A protein surface that mixes an exposed strand, nonpolar side chains and scattered charges asks several things of a binder at once: backbone hydrogen bonds need alignment, hydrocarbon needs cover, and charges need either water or a partner. Here that surface belongs to ribosomal protein L7Ae from Erysipelothrix, and the binder is a nanobody. Nothing was measured at the bench, and every structure and effect described is a computed prediction.

The target sequence is: MFDKQKMLNTLGLCQRGRKLVYGDELLPAITKNKVYAVVLADNASERTRKQIQDKCNTAGIPVIGGITREELSWSIGMTNRVAVGVSDRGFSKVFKSYLVERGDVVSE

The starting nanobody is: QVQLQESGGGLVQAGGSLRLSCTASGRTSGIFVMGWFRQAPGKDREFVAAIEWNDGSTDNAGSVKGRFTISRDNAKNTVYLQMNSLKPEDTAVYYCAARGLIIRLGSNEYDYWGQGTQVTVSS

Computed backbone of the complex, before any changes:
């Protein structure tokens, strides 16, 4: 099940808690493992997408797509944001939970 | 492209133990999660266990909790499924699967799948 709205709501919570990294500080934070997940807009430039994806692959940080720069920016009350990193481990577990698949049947 | 190769399947008596291995090859640097699924005859494929590649966090299905343990050896690009106290109900084809670091919302499926290895538990 695609759950874009939950991700956007969680991004808003992260921003209100000051747990997002963006702009010029994002790439250094990825390299230093100061962020635990990165949300990257589908319609960011190819250069930006490759740069972030390559750095995240090297650092072992998941990159989550499936939203536009407009959706990302609006969810955090900003404009022209194409990528953010989550700097809080608790919030990053919430984002990662949207990515875990337990299959069609969960048994106890 | 990542290829997954399972090994360690076979026939075992109830109460016994078996260890499955899954080795990843190809472009393995971008693996986020590796896991095991199984499919018994006449049933849907079901989740068994998963391990996050870099931090080692694990998750197990309730039906195998306490009996099966997933672990990893990142240097060998390998995950293991230690299966103890096996029951005839554990008989299935076991599949290794992997999910990459580049993830799209709207897809909950694992990106790469092995061919499967048969586990048969006799009473």
């Amino acid at each position: 099940m695609f759950d874009k709205q939950k991700m956007l709501n969680t991004l808003g919570l992260c921003q209100r808690g000051r747990k997002l990294v963006y702009g010029d500080e994002l790439l250094p934070a990825i390299t230093k493992n100061k962020v635990y997940a990165v949300v990257l807009a589908d319609n960011a430039s190819e250069r930006t997408r490759k740069q972030i994806q390559d750095k995240c692959n090297t650092a072992g940080i998941p990159v989550i797509g499936g939203i536009t720069r407009e959706e990302l920016s609006w969810s955090i009350g900003m404009t022209n944001r194409v990528a953010v990193g989550v700097s809080d481990r608790g919030f990053s577990k919430v984002f990662k939970s949207y990515l875990v698949e337990r299959g069609d049947v969960v048994s106890e | 492209q990542v290829q997954l190769q399972e090994s360690g399947g076979g026939l075992v008596q109830a109460g016994g133990s078996l260890r499955l291995s899954c080795t990843a090859s190809g472009r393995t640097s971008g693996i986020f999660v590796m896991g095991w699924f199984r499919q018994a005859p006449g049933k849907d494929r079901e989740f068994v266990a998963a391990i996050e590649w870099n931090d080692g966090s694990t998750d197990n299905a309730g039906s195998v909790k306490g009996r099966f343990t997933i672990s990893r050896d990142n240097a060998k690009n390998t995950v293991y499924l230690q299966m103890n106290s096996l029951k005839p109900e554990d008989t299935a084809v076991y599949y290794c699967a992997a999910r990459g670091l580049i993830i799209r919302l709207g897809s909950n499926e694992y990106d790469y799948w092995g061919q499967g290895t048969q586990v048969t538990v006799s009473s």

Numbering runs sequentially along each chain, without an antibody scheme. At the start, the binder's CDR3 loop pairs with the target strand: Leu101, Ile103 and Leu105 make backbone hydrogen bonds to target Val63 and Gly65. Nearby, binder Phe32 in CDR1 and Glu52 in CDR2 meet a target helix at Lys96. Each round mutates the parent sequence, meaning the best design so far, and is judged against it.

Round 1 tests F32R/I103V/L105Y, predicted to be a far worse binder than the parent. In the parent, Phe32 rests on target Pro62 and Lys96, Ile103 on target Leu99, and Leu105 on target Phe2, Met7 and Ile64. The variant has no reliable placement. Adding a positive charge near a lysine, trimming one nonpolar side chain and enlarging another could each contribute.

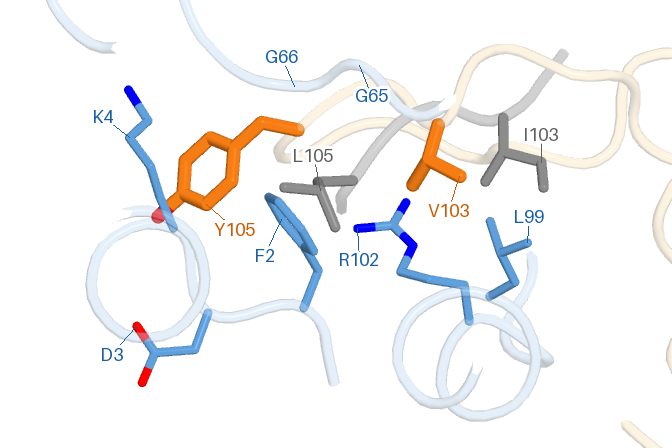
L105Y and I103V near target Phe2, Gly65 and Leu99, with old side chains gray, new ones orange and target residues blue. The close-ups each come from a single predicted structure, whose polar contacts are dashed; the description keeps to bonds found in a majority of the models.

Following F32Y/E52N/N54R in round 2, the nanobody is expected to bind much more weakly. Asparagine cannot reproduce the salt bridge from Glu52 to target Lys96, and Asn54, which hydrogen-bonds to the backbone of target Gly60, becomes long and charged. No convincing complex emerges, and the mutations cannot be judged separately.

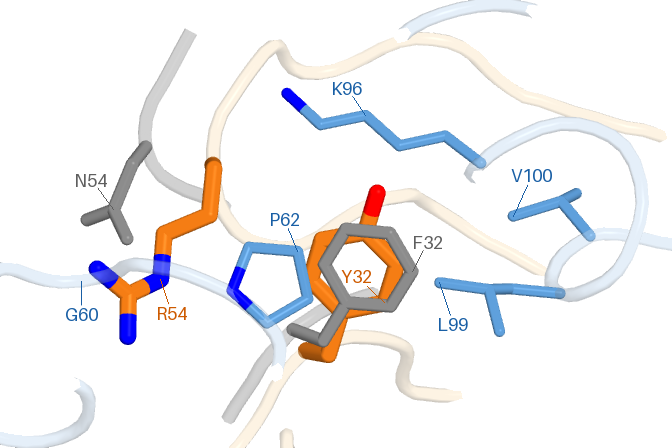
F32Y and N54R near target Gly60, Pro62 and Lys96.

Round 3 checks L101S in silico, and it looks like a major downgrade. Leu101 lies against target Asn57, Gly60, Ile61 and Pro62, whereas the serine variant finds no dependable fit. Serine retains the backbone groups that pair with the strand, so the loss of leucine's nonpolar bulk is the likely cause.

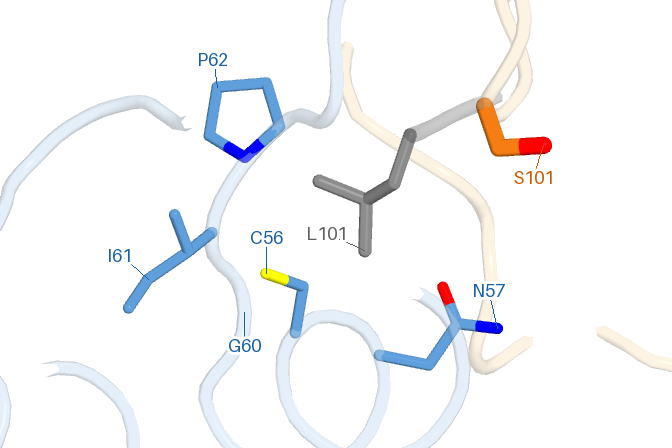
L101S laid onto the parent's pose, near target Asn57, Ile61 and Pro62.

The F32I variant of round 4 is a much weaker predicted binder than the parent, and its position on the target is uncertain. Isoleucine is also hydrophobic, which suggests that the flat ring of Phe32 covers target Pro62 and Lys96 in a way a branched chain cannot.

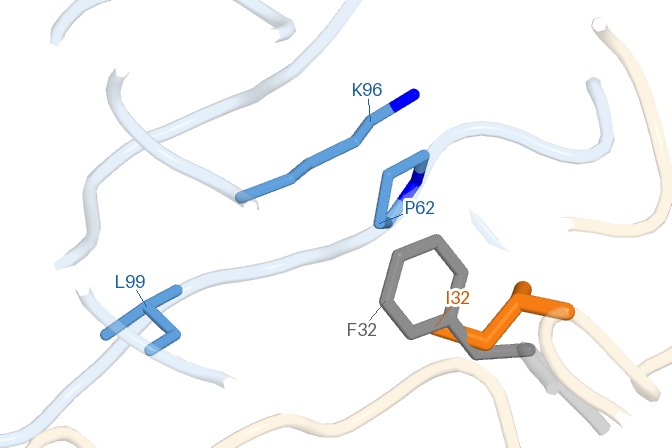
F32I near target Pro62, Lys96 and Leu99.

In round 5, predicted binding after R99H/I103W/Y110W is improved. His99 gives up the arginine's hydrogen bond to the backbone of target Leu99. Trp103 keeps the strand pairing and the contact with target Leu99 while adding target Ile64. Trp110 settles on target Val100, where the tyrosine only grazed target Glu101. The binder shifts, moving its framework Phe47 from target Arg102 to Val100 and bringing its Asp59 close to the like charge of target Glu101. Added nonpolar coverage may outweigh the costs, though no single mutation can be credited. This variant becomes the parent.

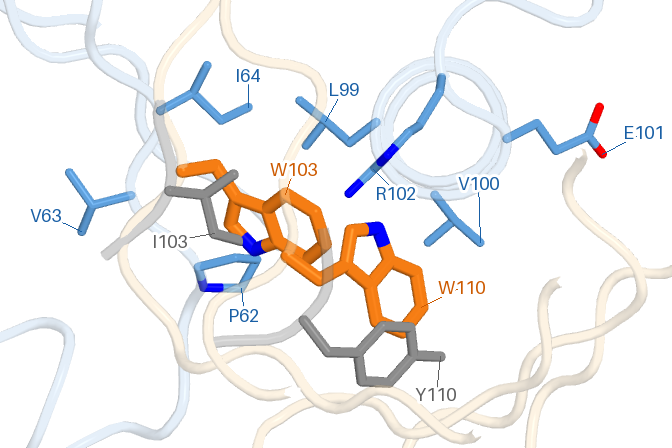
I103W and Y110W near target Ile64, Leu99 and Val100.

Round 6 models R104Q/G106K, which appears to impair binding severely. Glutamine lacks the charge with which Arg104 pairs with target Asp42, and lysine adds bulk at Gly106, which has no steady contact in this parent. With no credible complex to inspect, either change could be responsible.

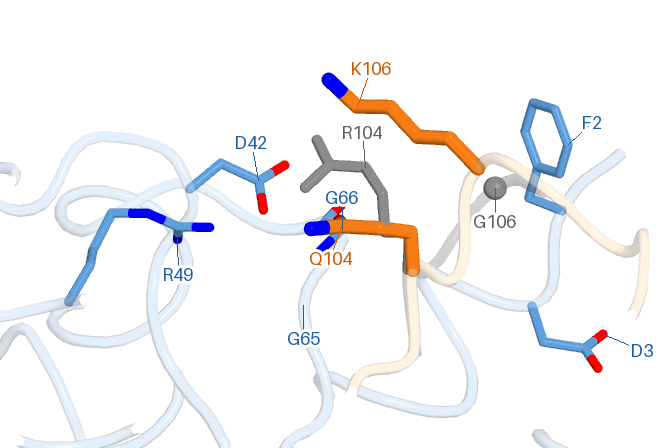
R104Q and G106K near target Phe2, Asp42 and Gly66.

The L101T/I102L/L105F variant of round 7 is computed to be a far worse binder, with no well-defined docking. The mutations shorten Leu101, move the branch of Ile102, which touches target Gln53 and Val63, and put a ring where Leu105 fits among target Lys4, Met7, Ile64, Gly66 and Ile67. Reshaping so much of the paired strand probably spoils its fit.

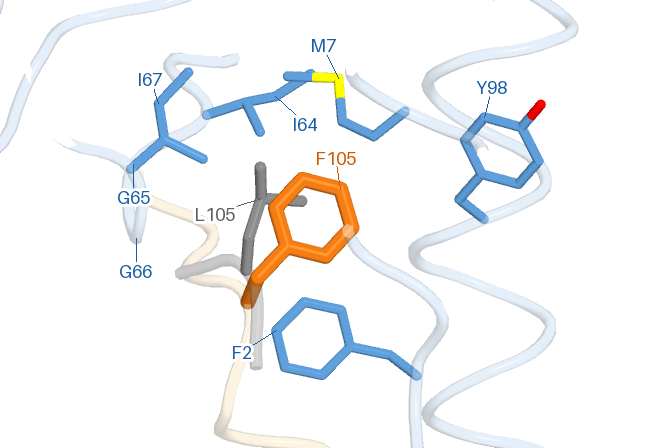
L105F near target Met7, Ile64 and Ile67.

With L101I in round 8, modelled binding is much weaker. Ile101 keeps the backbone bond to target Val63 and still touches target Asn57 and Ile61, but trades Gly60 and Pro62 for Cys56 and Val63. The binder shifts, and its Ile102 leaves target Val63. Since the two side chains are isomers, this position seems to depend on shape as well as hydrophobicity.

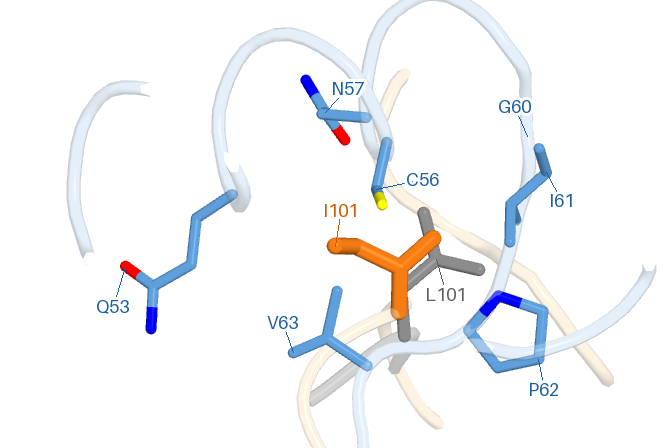
L101I near target Cys56, Asn57, Pro62 and Val63.

Round 9 brings R104Y/N108D, which looks like a steep downgrade in silico. Tyrosine cannot keep the salt bridge to target Asp42, and an acid replaces Asn108, which only brushes target Arg102. The variant cannot be placed with confidence, so the missing salt bridge is only a suspect.

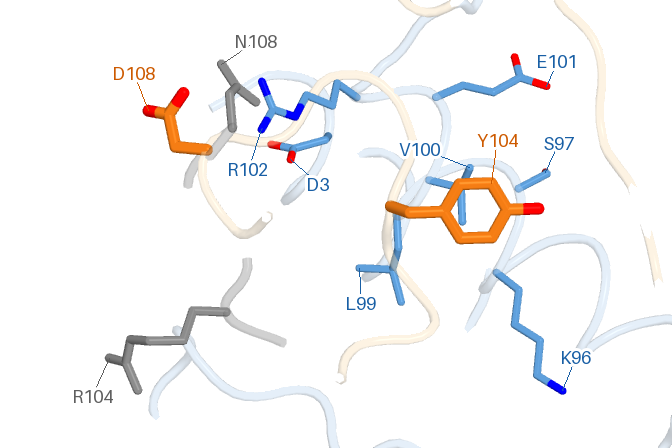
R104Y and N108D laid onto the parent's pose, with target Asp3, Glu101 and Arg102.

In round 10, the E52F variant is predicted to be a stronger binder than the parent. Glu52 lies along target Lys96 and forms a salt bridge with it. Phe52 keeps the packing and also reaches target Val100, while binder Asp55 takes over the salt bridge. A lysine has a hydrocarbon stem and a charged tip, and the gain plausibly comes from giving each its own partner. E52F is carried forward.

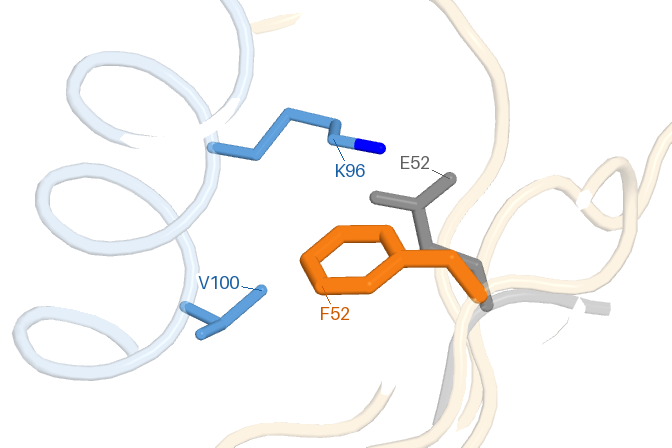
E52F beside target Lys96 and Val100.

After L101P/G106V in round 11, computed binding is sharply reduced. Pro101 retains a backbone bond to target Val63, but of leucine's packing partners it keeps only Asn57. Val106 touches target Met1, and binder Asn54 and Asn108 gain hydrogen bonds to the target backbone. These apparently fail to offset the thinner packing, which extends to binder Phe32, Ile102 and Trp103.

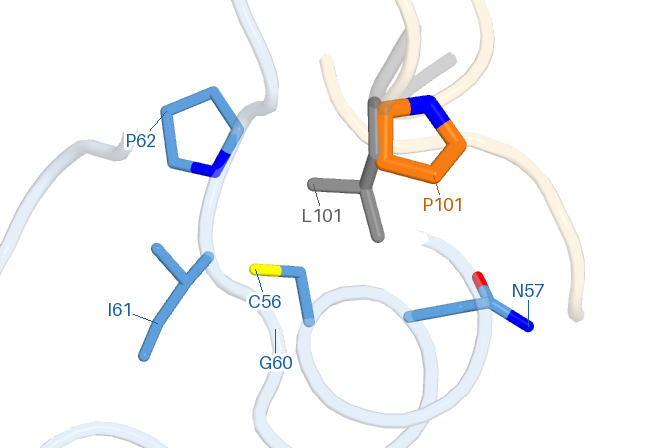
L101P near target Asn57, Ile61 and Pro62.

Round 12 models F52S/N108I, and the pair appears to weaken binding greatly, leaving no trustworthy arrangement. Serine is too small to cover target Lys96 and Val100 as Phe52 does. Isoleucine also replaces the polar Asn108, now resting against target Arg102, so the blame may be shared.

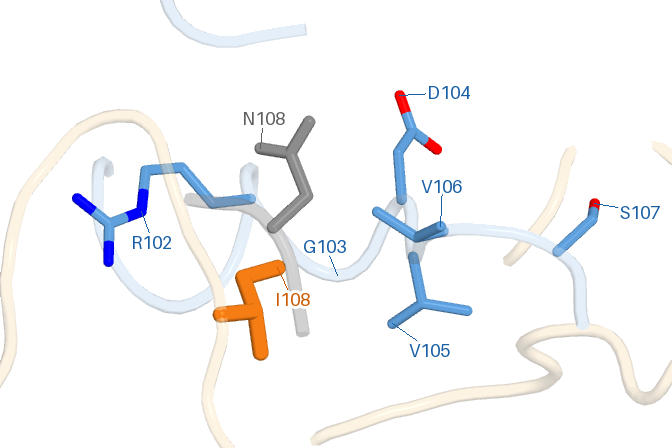
N108I near target Arg102, Gly103 and Asp104.

The H99R/W103I variant of round 13 is a better predicted binder than the parent. Both positions return to their starting residues. Arg99 regains its hydrogen bond to the backbone of target Leu99, and Ile103 keeps the strand pairing while packing on target Phe95 and Leu99 and releasing Ile64. As the binder shifts, its Phe32 moves from target Lys96 to Leu99, its Ser57 hydrogen-bonds to target Lys96, and its Gly106 pairs with the backbone of target Phe2. Binder Phe37 leaves target Gly103 and Asp104. This variant becomes the parent, and it hints that Trp110 drove the round 5 gain, although that mutation is not isolated.

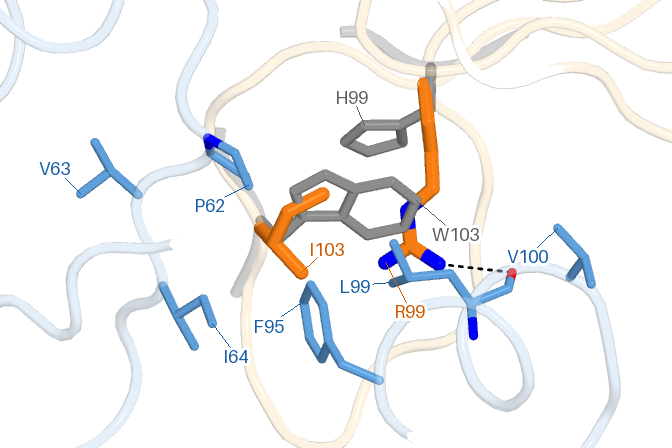
W103I and H99R near target Val63, Phe95 and Leu99.

Following F52N in round 14, the nanobody is expected to bind far more weakly and has no settled position. Asparagine offers neither a ring to cover target Lys96 and Val100 nor the charge of the original glutamate, which may explain why it does so poorly.

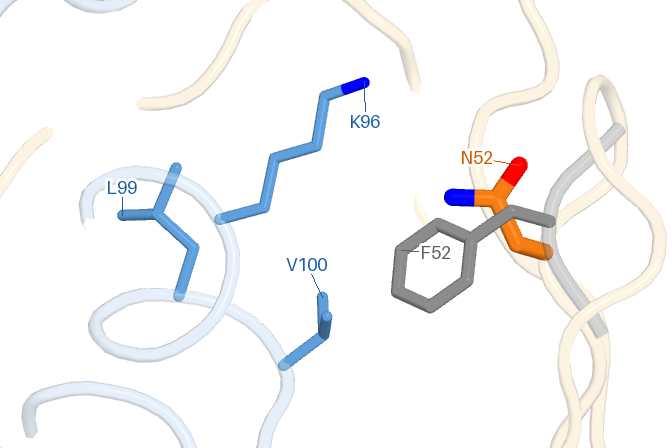
F52N near target Lys96, Leu99 and Val100.

Round 15 checks L105Q/S107G, a large predicted downgrade. Leu105 nestles among target Phe2, Lys4, Met7 and Ile64 and bonds to the backbone of Gly65, whereas Gln105 touches only target Gly66. The binder moves, and its Arg104 loses target Asp42. Because binder Ser107 hardly meets the target, the polar amide in a largely nonpolar niche is the likelier cause, though glycine may also loosen the loop.

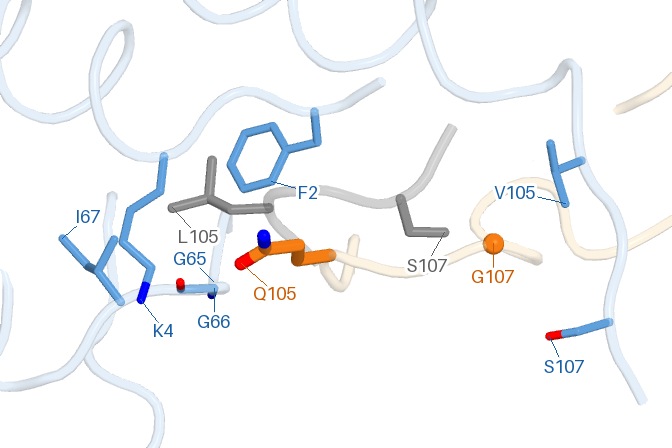
L105Q and S107G near target Phe2, Lys4 and Gly66.

The G106S variant of round 16 is a much weaker binder in the prediction. The backbone hydrogen bond from Gly106 to target Phe2 disappears, Ser106 merely skims target Gly66, and binder Leu105 also loses Phe2. Glycine can adopt backbone angles that other residues resist, and this loop may need that freedom.

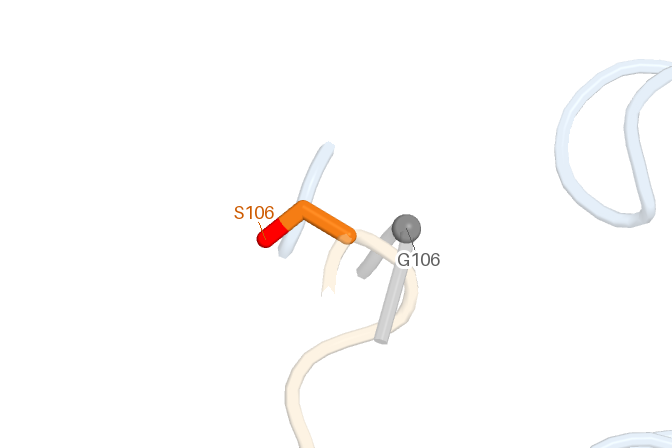
G106S, with the old binder laid onto the new pose and no target residue close enough to be drawn.

In round 17, modelled binding after S57N/R104F is greatly reduced. Binder Asn57 loses the serine's hydrogen bond to target Lys96, and Phe104 leans on target Gly65 in place of the salt bridge to Asp42. Binder Leu101, Ile103 and Gly106 each lose a contact too. Removing polar anchors on both loops probably unsettles the interface.

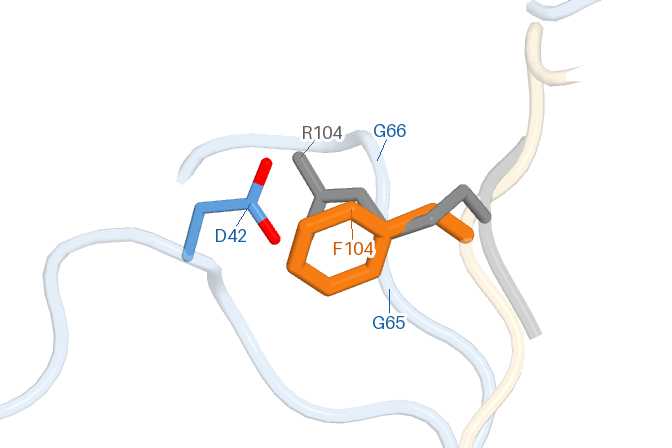
R104F near target Asp42, Gly65 and Gly66.

Round 18 models F32Y/N108E, which appears to leave binding about the same, so the parent stays. Tyr32 covers target Pro62 and Leu99 just as phenylalanine does, consistent with a need for a ring. Glu108 replaces a barely engaged asparagine and approaches the like charge of target Glu101 without an evident net cost.

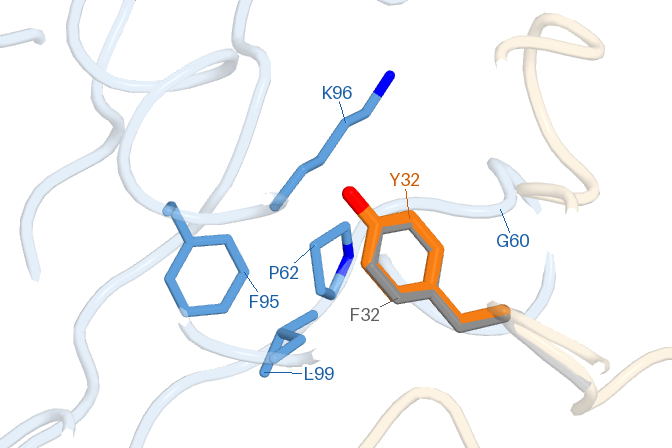
F32Y near target Pro62, Phe95 and Leu99.

In round 19, the F32Y/S57K variant is predicted to be about as good a binder as the parent, which is retained. Tyr32 again preserves the ring's contacts. Lys57 gives up the hydrogen bond to target Lys96 and sits near the positive target Arg89, while binder Asn54 gains a bond to the backbone of target Gly60, perhaps in compensation.

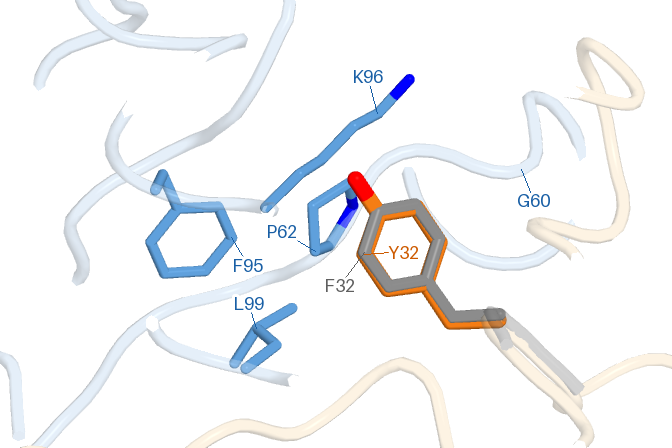
F32Y near target Gly60, Pro62 and Leu99.

The best design is that of round 13. It differs from the start only by E52F/Y110W and is predicted to bind far better, with a confidently modelled interface.

Its sequence is: QVQLQESGGGLVQAGGSLRLSCTASGRTSGIFVMGWFRQAPGKDREFVAAIFWNDGSTDNAGSVKGRFTISRDNAKNTVYLQMNSLKPEDTAVYYCAARGLIIRLGSNEWDYWGQGTQVTVSS

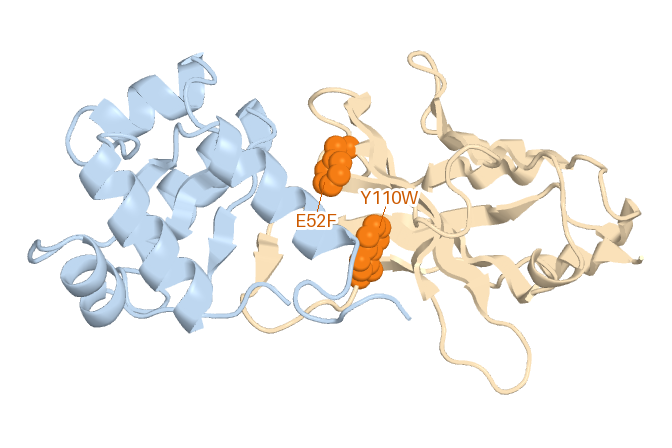
The final complex, with the target pale blue, the binder pale orange and the side chains that differ from the start as orange spheres.

For this target, the predictions favor a CDR3 paired with the strand at Val63 and Gly65 and supported by closely fitted nonpolar side chains: leucine at binder positions 101 and 105, and isoleucine at 102 and 103. They favor glycine at 106 to reach the backbone of target Phe2, Arg99 to bond with the backbone of target Leu99, and Arg104 opposite target Asp42, although Arg104 is only ever replaced alongside another mutation.

Along the target helix, they favor aromatic rings: phenylalanine or tyrosine at binder position 32 over target Pro62 and Leu99, and Phe52 and Trp110 around target Val100, with binder Asp55 meeting the charge of target Lys96. Binder positions 57 and 108 seem more forgiving. The changes to avoid are shrinking or rebranching Leu101, removing the ring at 32, placing small polar residues at 52, adding a side chain at 106 and, less certainly, making 105 polar or aromatic.